# Single-residue variants of a nanobody designed against a YlxR domain-containing protein

The surface that the nanobody covered on its target, a YlxR domain-containing protein, was built from a helix late in the chain, the loop following it, and two short stretches from earlier in the sequence. It mixed acidic side chains with small nonpolar patches.

Target sequence: MKLHQQRTCIGCRTVTSKNELLRWVLTDGAPLKVVSLDLGGSAFGRGTWTHATQKCVRQAVQRKAFARTFRSAVDDSQVAQEFTAYEDRLAASQQSGKHDESGSEI

Starting nanobody: QWQLVESGGGLVQAGGSLRLSCTASGFTLGNFGVGWYRQTAGNEREWVAFITPNDRTNYADSVKGRFTISRDNAKNTVYLQMNSLKPEDTAVYYCATLGPSTGRPASWGQGTPVTVSS

The predicted pose of the binder on its target:
Amino acid sequence: MKLHQQRTCIGCRTVTSKNELLRWVLTDGAPLKVVSLDLGGSAFGRGTWTHATQKCVRQAVQRKAFARTFRSAVDDSQVAQEFTAYEDRLAASQQSGKHDESGSEI
Amino acid sequence: QWQLVESGGGLVQAGGSLRLSCTASGFTLGNFGVGWYRQTAGNEREWVAFITPNDRTNYADSVKGRFTISRDNAKNTVYLQMNSLKPEDTAVYYCATLGPSTGRPASWGQGTPVTVSS
């Protein structure tokens, strides 16, 4: 990796390349903004980061790390489900058998 | 820096077994989904097997029941155990990590050739 933009995983608190991490952002909601997974990296606003592991995602929720890093009360109730859906989609995309740039080149 | 190295390939008779290894250096492999792919001359790489950081696995239909993907995080290594090999399994085998946000191979190894003779 030639580019070394680093971020802290808010689950395990390890600093690493942001290319190893998932980005989470706030989206509209009521009464609180909702923590949502940003797979394209293109959503506006402040992001926070976790490893793409269930351990780190679970720790981020348990430790209220999303609220801390966004500096506000947030709705992180859907984070675990979004991560499960992410893993399901990742596993399904591999079954297509395509070897090139699946899913990211639009 | 960041490297993946495949090993364990070779020549084997049909019905035989090989175990391929994919070892990472410079990064923690256990934080990534890892796939095995194979390529024959003149063809695109074909997905073979996949393992998530949570040890969820999946396989191409052509290898189900014969191949097993596993990982050993203490050795920073992912394995592909290939049993009941067929001549159709002859290929260069590659491992790759998937970028978490992109879902695409982000880092490849150099490949390890496997030849299955009849």

Residues are numbered sequentially along each chain, not by an antibody scheme. In the starting model, CDR1 met target E20 and H51, while CDR2 lay across target T53, Q54 and the helix bearing E87, D88, L90 and A91. CDR3 reached target E20, L22, A52, Y86, L90 and Q94, and the framework touched target Q94 and H99.

Nothing here was measured: the structures were computed, and each outcome reflects how a structure prediction model rated the variant's interface. Each step made one change to the parent, the best design up to that point.

## 1. R56->I

The change R56->I in CDR2 ranked lower than the parent. The arginine had formed a salt bridge with target D88, which an uncharged isoleucine cannot make. The variant could not be placed reliably on the target, so the loss of this charge pair is only an inferred cause.

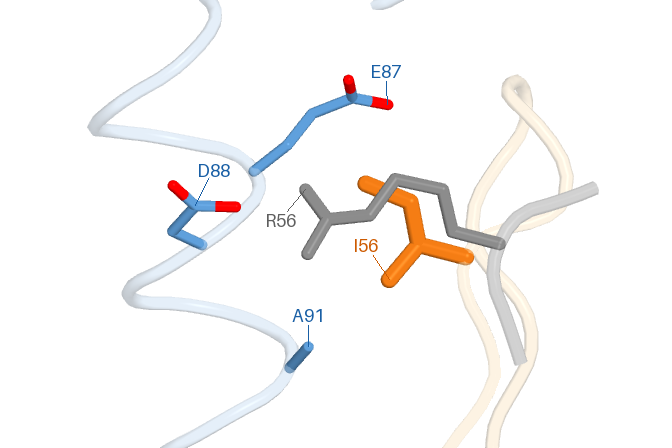
R56->I near target E87, D88 and A91, with the old side chain in gray, the new one in orange and target residues in blue. These views use one predicted model apiece and draw its polar contacts as dashes; the text counts only contacts that most of the models share.

## 2. N31->M

In CDR1, N31->M had a strongly negative predicted effect. The asparagine had rested against target H51 and hydrogen-bonded to it, whereas the methionine variant had no dependable binding geometry. Methionine is longer and lacks the amide, so it probably could not reproduce this close polar contact.

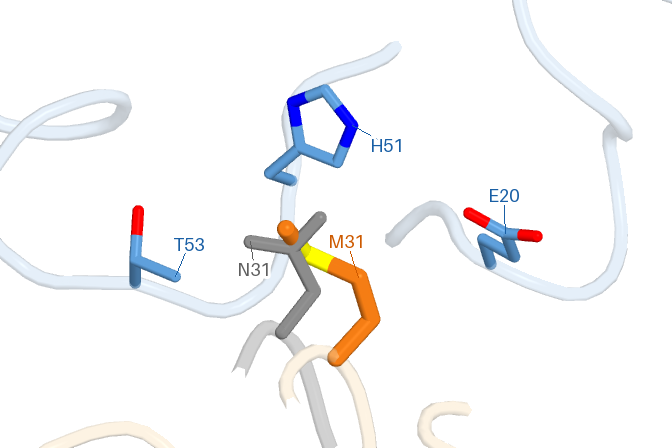
N31->M with target E20, H51 and T53.

## 3. P53->F

P53->F was predicted to weaken binding. This CDR2 proline had sat against target T53, and the position of its replacement was uncertain. Proline is compact and restricts the backbone, so phenylalanine may have both crowded the site and loosened the loop.

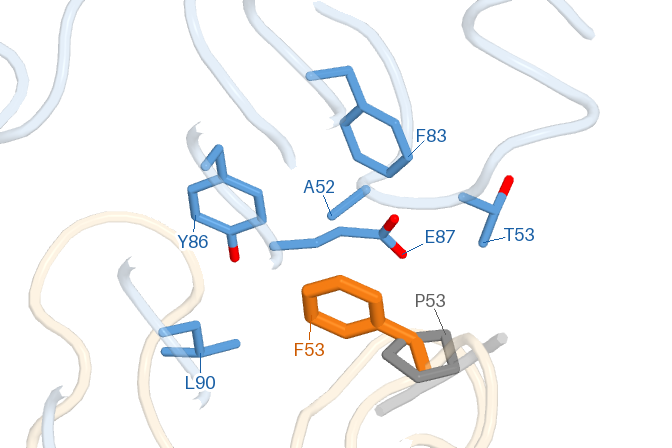
P53->F among target residues including T53, F83, Y86 and E87.

## 4. F32->R

With F32->R in CDR1, the design ranked far below the parent. The phenylalanine had lain against target E20. An arginine might be expected to pair with that glutamate, but no trustworthy complex emerged to support the idea. Glutamate also has a nonpolar stem, which may be better served by a flat ring than by an opposite charge.

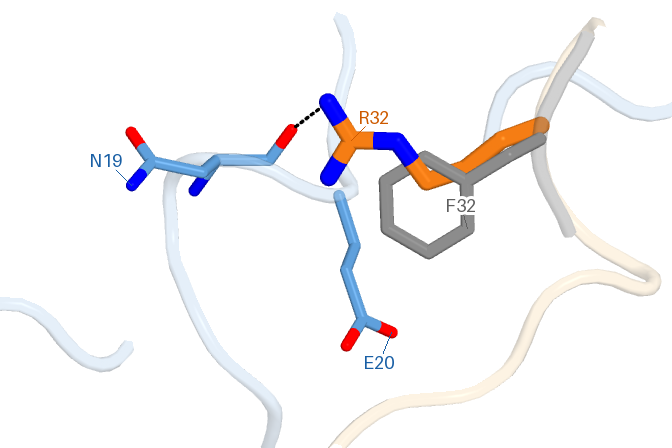
F32->R beside target N19 and E20.

## 5. L98->N

The predicted effect of L98->N in CDR3 was negative. The leucine had contacted target L90 and Q94, and the variant's contacts could not be assigned with confidence. A polar amide next to target L90 would plausibly give up water without finding a hydrogen-bond partner in return.

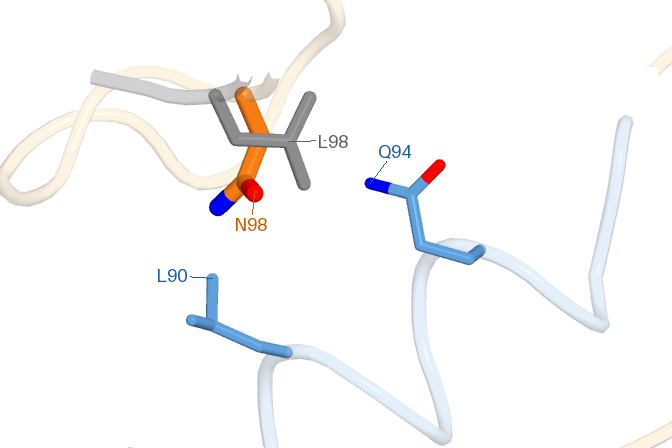
L98->N with target L90 and Q94.

## 6. F32->N

F32->N ranked lower than the parent. It removed the CDR1 ring that had leaned on target E20 and left the docking uncertain. Asparagine is much smaller than arginine, yet both fell short, which suggests that the missing aromatic surface was a shared cause.

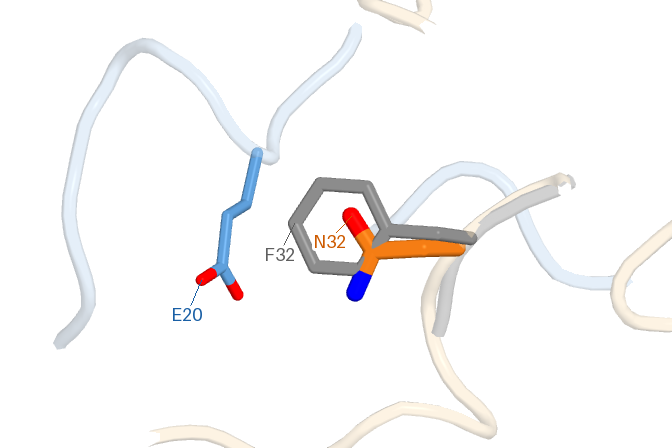
F32->N next to target E20.

## 7. T52->H

The CDR2 change T52->H was predicted to weaken binding greatly. The threonine had only grazed target E87, and the histidine variant had no well-defined placement. So light a contact does not account for so large a loss. One possibility is that an imidazole ring was too bulky for the space beside the target helix.

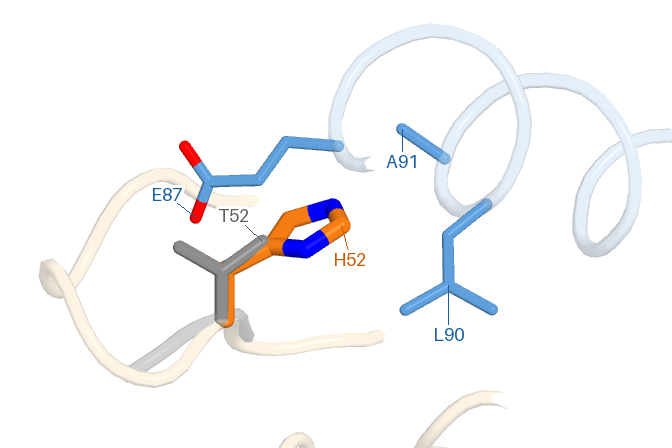
T52->H, with the variant laid onto the parent's pose, near target E87, L90 and A91.

## 8. R56->H

R56->H ranked far lower than the parent. The salt bridge from CDR2 to target D88 had depended on a long, positively charged side chain, and histidine is shorter and mostly neutral at physiological pH. The modelled complex was unreliable, but the result agreed with that for isoleucine in pointing to a need for charge and reach.

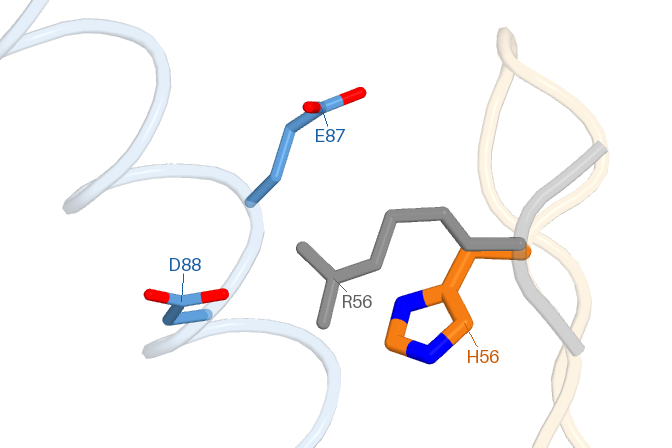
R56->H beside target E87 and D88.

## 9. T102->S

In CDR3, T102->S had a negative predicted effect. The threonine had made no consistent contact with the target, and the serine variant could not be positioned with any certainty. The contacts do not explain why removing a single methyl group mattered.

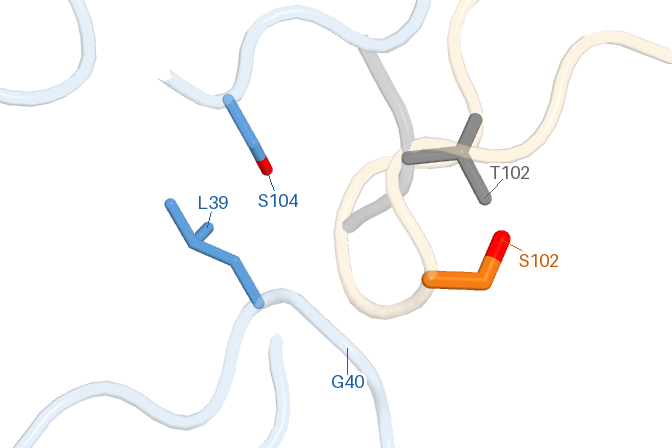
T102->S with target L39, G40 and S104.

## 10. S101->D

Weaker binding was predicted for S101->D. This CDR3 serine had lightly brushed target L21, L22, R23 and L39, and no convincing arrangement was obtained with aspartate. Despite the nearby target R23, a short carboxylate may have been poorly suited to a site lined by leucines and backbone carbonyls.

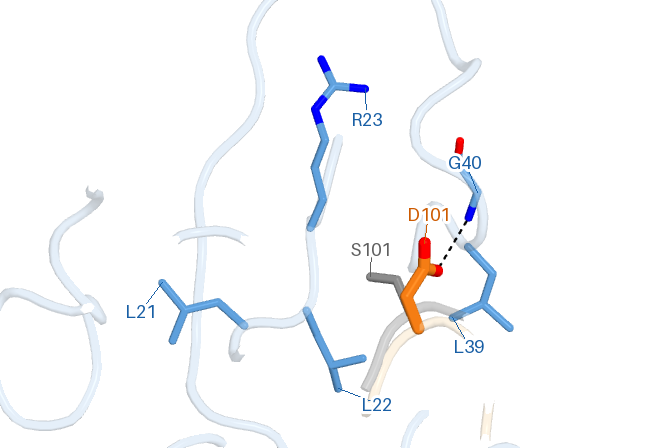
S101->D among target L21, L22, R23, L39 and G40.

## 11. N31->T

The variant carrying N31->T ranked far lower than the parent, which was still the starting design. The change replaced the CDR1 amide that had bonded to target H51, and the new contacts were unresolved. Threonine can form hydrogen bonds, but it is shorter and branches close to the backbone. Together with the methionine result, this suggested that the site needed both the polarity and the shape of asparagine.

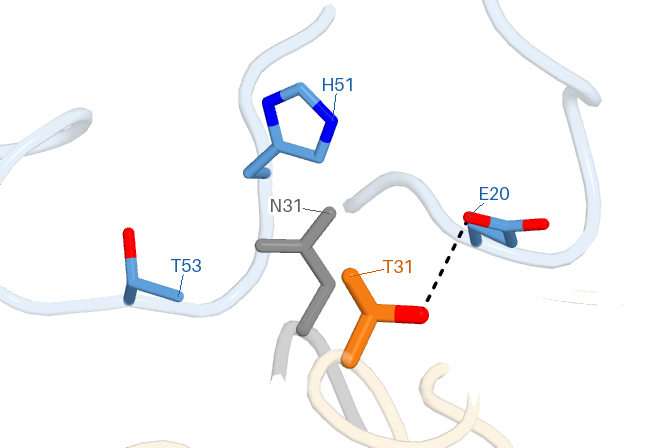
N31->T near target E20, H51 and T53.

## 12. S101->R

S101->R ranked higher and became the new parent. Where the serine had only skimmed the surface, the arginine hydrogen-bonded to the backbone of target K18 and L21 and lay against target L22. Elsewhere, binder T52 gained a hydrogen bond to target E87, and binder P100 gained a contact with target N19.

Arginine carries hydrogen-bond donors at the end of a long chain, which probably let CDR3 reach carbonyl oxygens that serine could not. This reading also fits the aspartate result, since a carboxylate has no hydrogen to offer those oxygens.

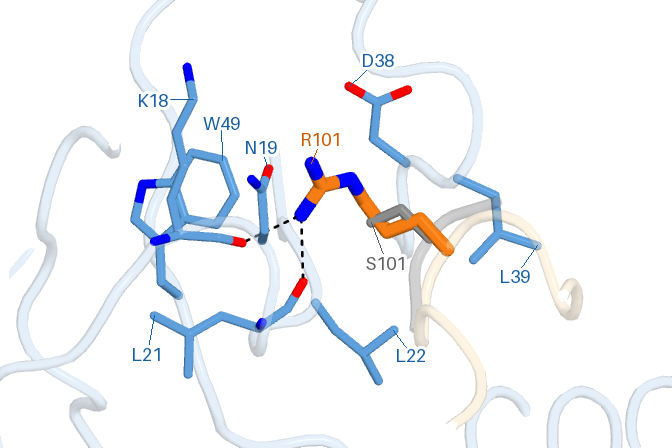
S101->R among target residues including K18, L21, L22 and W49.

## 13. F32->S

On the new parent, F32->S was predicted to weaken binding. The CDR1 phenylalanine had still rested on target E20, while the serine variant's orientation was in doubt. Long, medium and small polar replacements had now all ranked lower, consistent with a preference for a broad nonpolar face at this position.

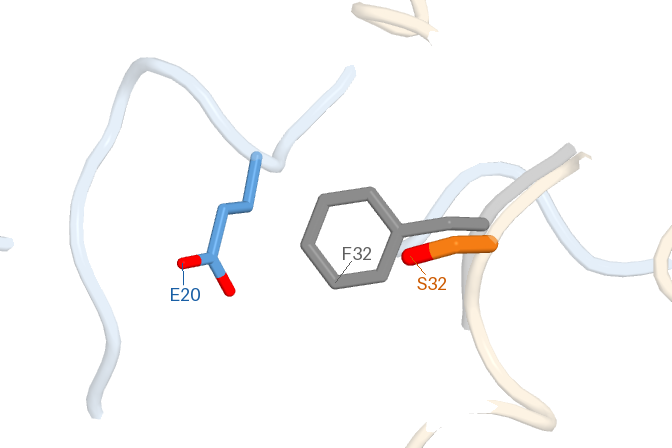
F32->S beside target E20.

## 14. N54->S

The predicted effect of N54->S in CDR2 was positive, and the change was carried forward. The asparagine had touched and hydrogen-bonded to both target Q54 and target E87. The serine engaged E87 alone, through its backbone as well as its hydroxyl. Binder L98 regained contact with target L90 and Q94, while binder R56 no longer lay against target E87 and binder P100 lost its contact with target N19.

A serine hydroxyl and a neighbouring backbone amide can hold a carboxylate between them. That compact arrangement may have seated CDR2 more closely on the helix than the longer asparagine allowed.

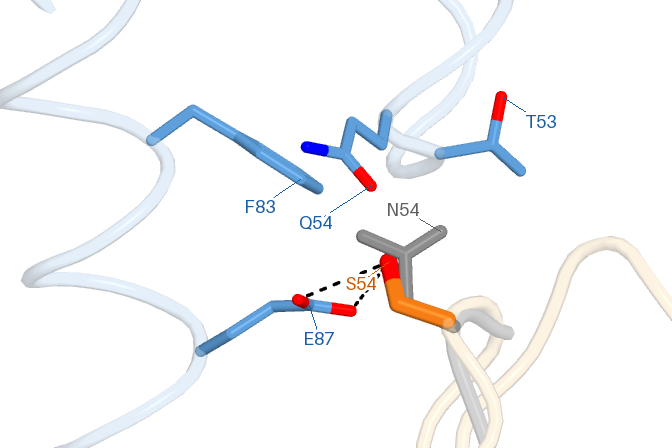
N54->S with target T53, Q54, F83 and E87.

## 15. P100->L

P100->L in CDR3 ranked lower and was not kept. The leucine preserved the proline's contacts with target E20 and A52 and its backbone hydrogen bond to target Y86, and it also touched target L21. However, the nanobody shifted on the target. Binder S54 gained a hydrogen bond to the backbone of target Q54, but binder L98 lost contact with target L90, and binder R101 lost its bonds to target K18 and L21.

The proline may therefore have held the loop in a shape that aimed the adjacent arginine. A local gain in contact apparently did not compensate for disturbing the neighbours.

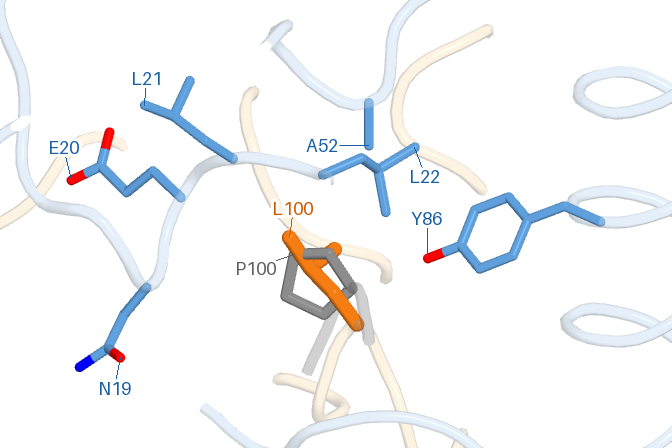
P100->L among target residues including E20, L21, A52 and Y86.

## 16. L98->V

L98->V was predicted to strengthen binding greatly, and the variant became the parent. The CDR3 leucine had pressed against target L90 and Q94, whereas the valine scarcely reached them, so the contacts do not explain the gain. A smaller, beta-branched residue may have steadied the base of the loop or relieved crowding. Valine also remains nonpolar, unlike the asparagine that had ranked lower here in an earlier parent.

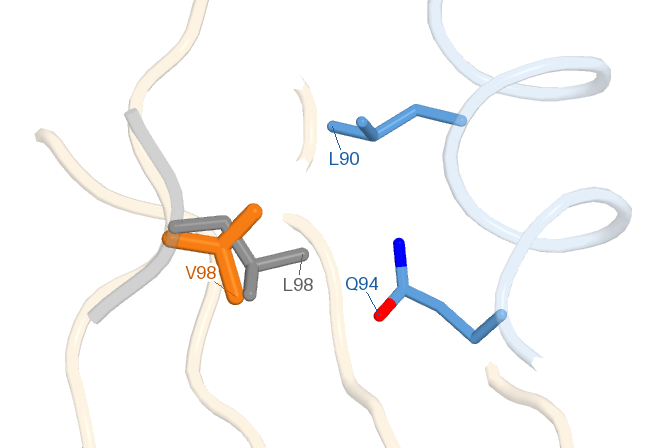
L98->V next to target L90 and Q94.

## 17. N58->F

The CDR2 change N58->F had a negative predicted effect, and the parent was retained. The asparagine had touched target A91 and hydrogen-bonded to its backbone, and phenylalanine kept only the nonpolar contact. Binder R56 gained a salt bridge with target E87, and binder V98 and P100 gained contacts with target L90 and A52, respectively. These additions seemingly did not offset the lost hydrogen bond, perhaps because the ring covered a backbone carbonyl without giving it a partner.

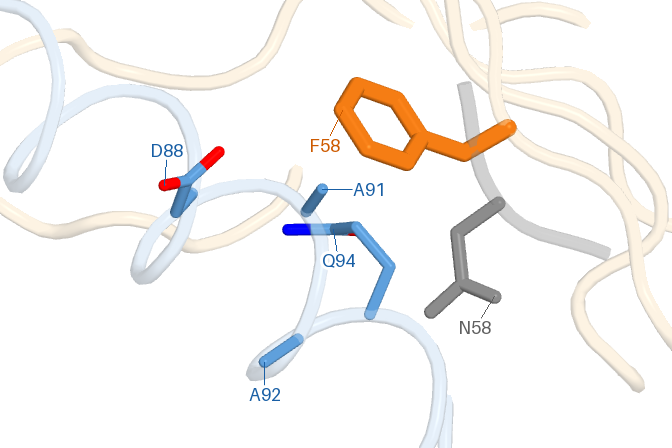
N58->F with target D88, A91, A92 and Q94.

## Final design and interface preferences

The best design was the variant from step 16. It carried N54->S/L98->V/S101->R, ranked far higher than the starting nanobody and had a confidently predicted interface.

Final sequence: QWQLVESGGGLVQAGGSLRLSCTASGFTLGNFGVGWYRQTAGNEREWVAFITPSDRTNYADSVKGRFTISRDNAKNTVYLQMNSLKPEDTAVYYCATVGPRTGRPASWGQGTPVTVSS

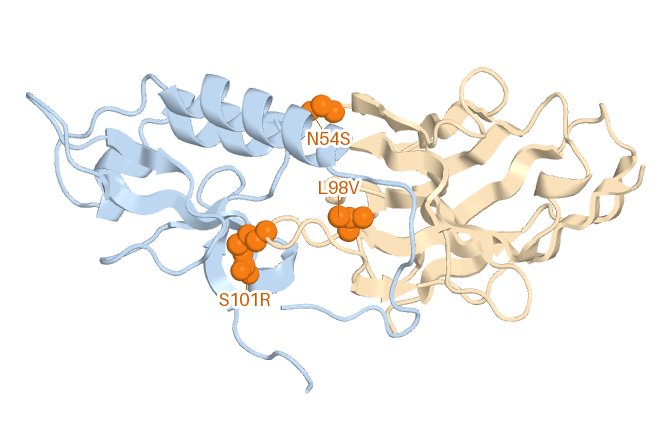
The whole final complex, with the target in pale blue, the binder in pale orange and the side chains that differ from the start as orange spheres.

Along the target helix, the predictions favored closely fitted polar groups in CDR2. These were small hydroxyl residues at binder positions 52 and 54 for target E87, arginine at 56 for target D88, and asparagine at 58 for the backbone of target A91. Binder F50 covered target L90, A91 and Q94, and framework residues Y37, Q39, E44, R45 and W47 met the target loop between Q94 and E101, although none of these binder positions was varied.

On the rest of the site, the predictions favored asparagine at binder position 31 against target H51, phenylalanine at 32 against target E20, and proline at 53 against target T53. In CDR3 they favored a small nonpolar valine at 98, proline at 100, threonine at 102, and an arginine at 101 able to donate hydrogen bonds to the backbone of target K18 and L21.

The choices to avoid in the binder, on this computed evidence, were bulkier side chains at 52, 53, 58 and 100, polar ones at 32 and 98, an acid at 101, and loss of either the amide at 31 or the positive charge at 56.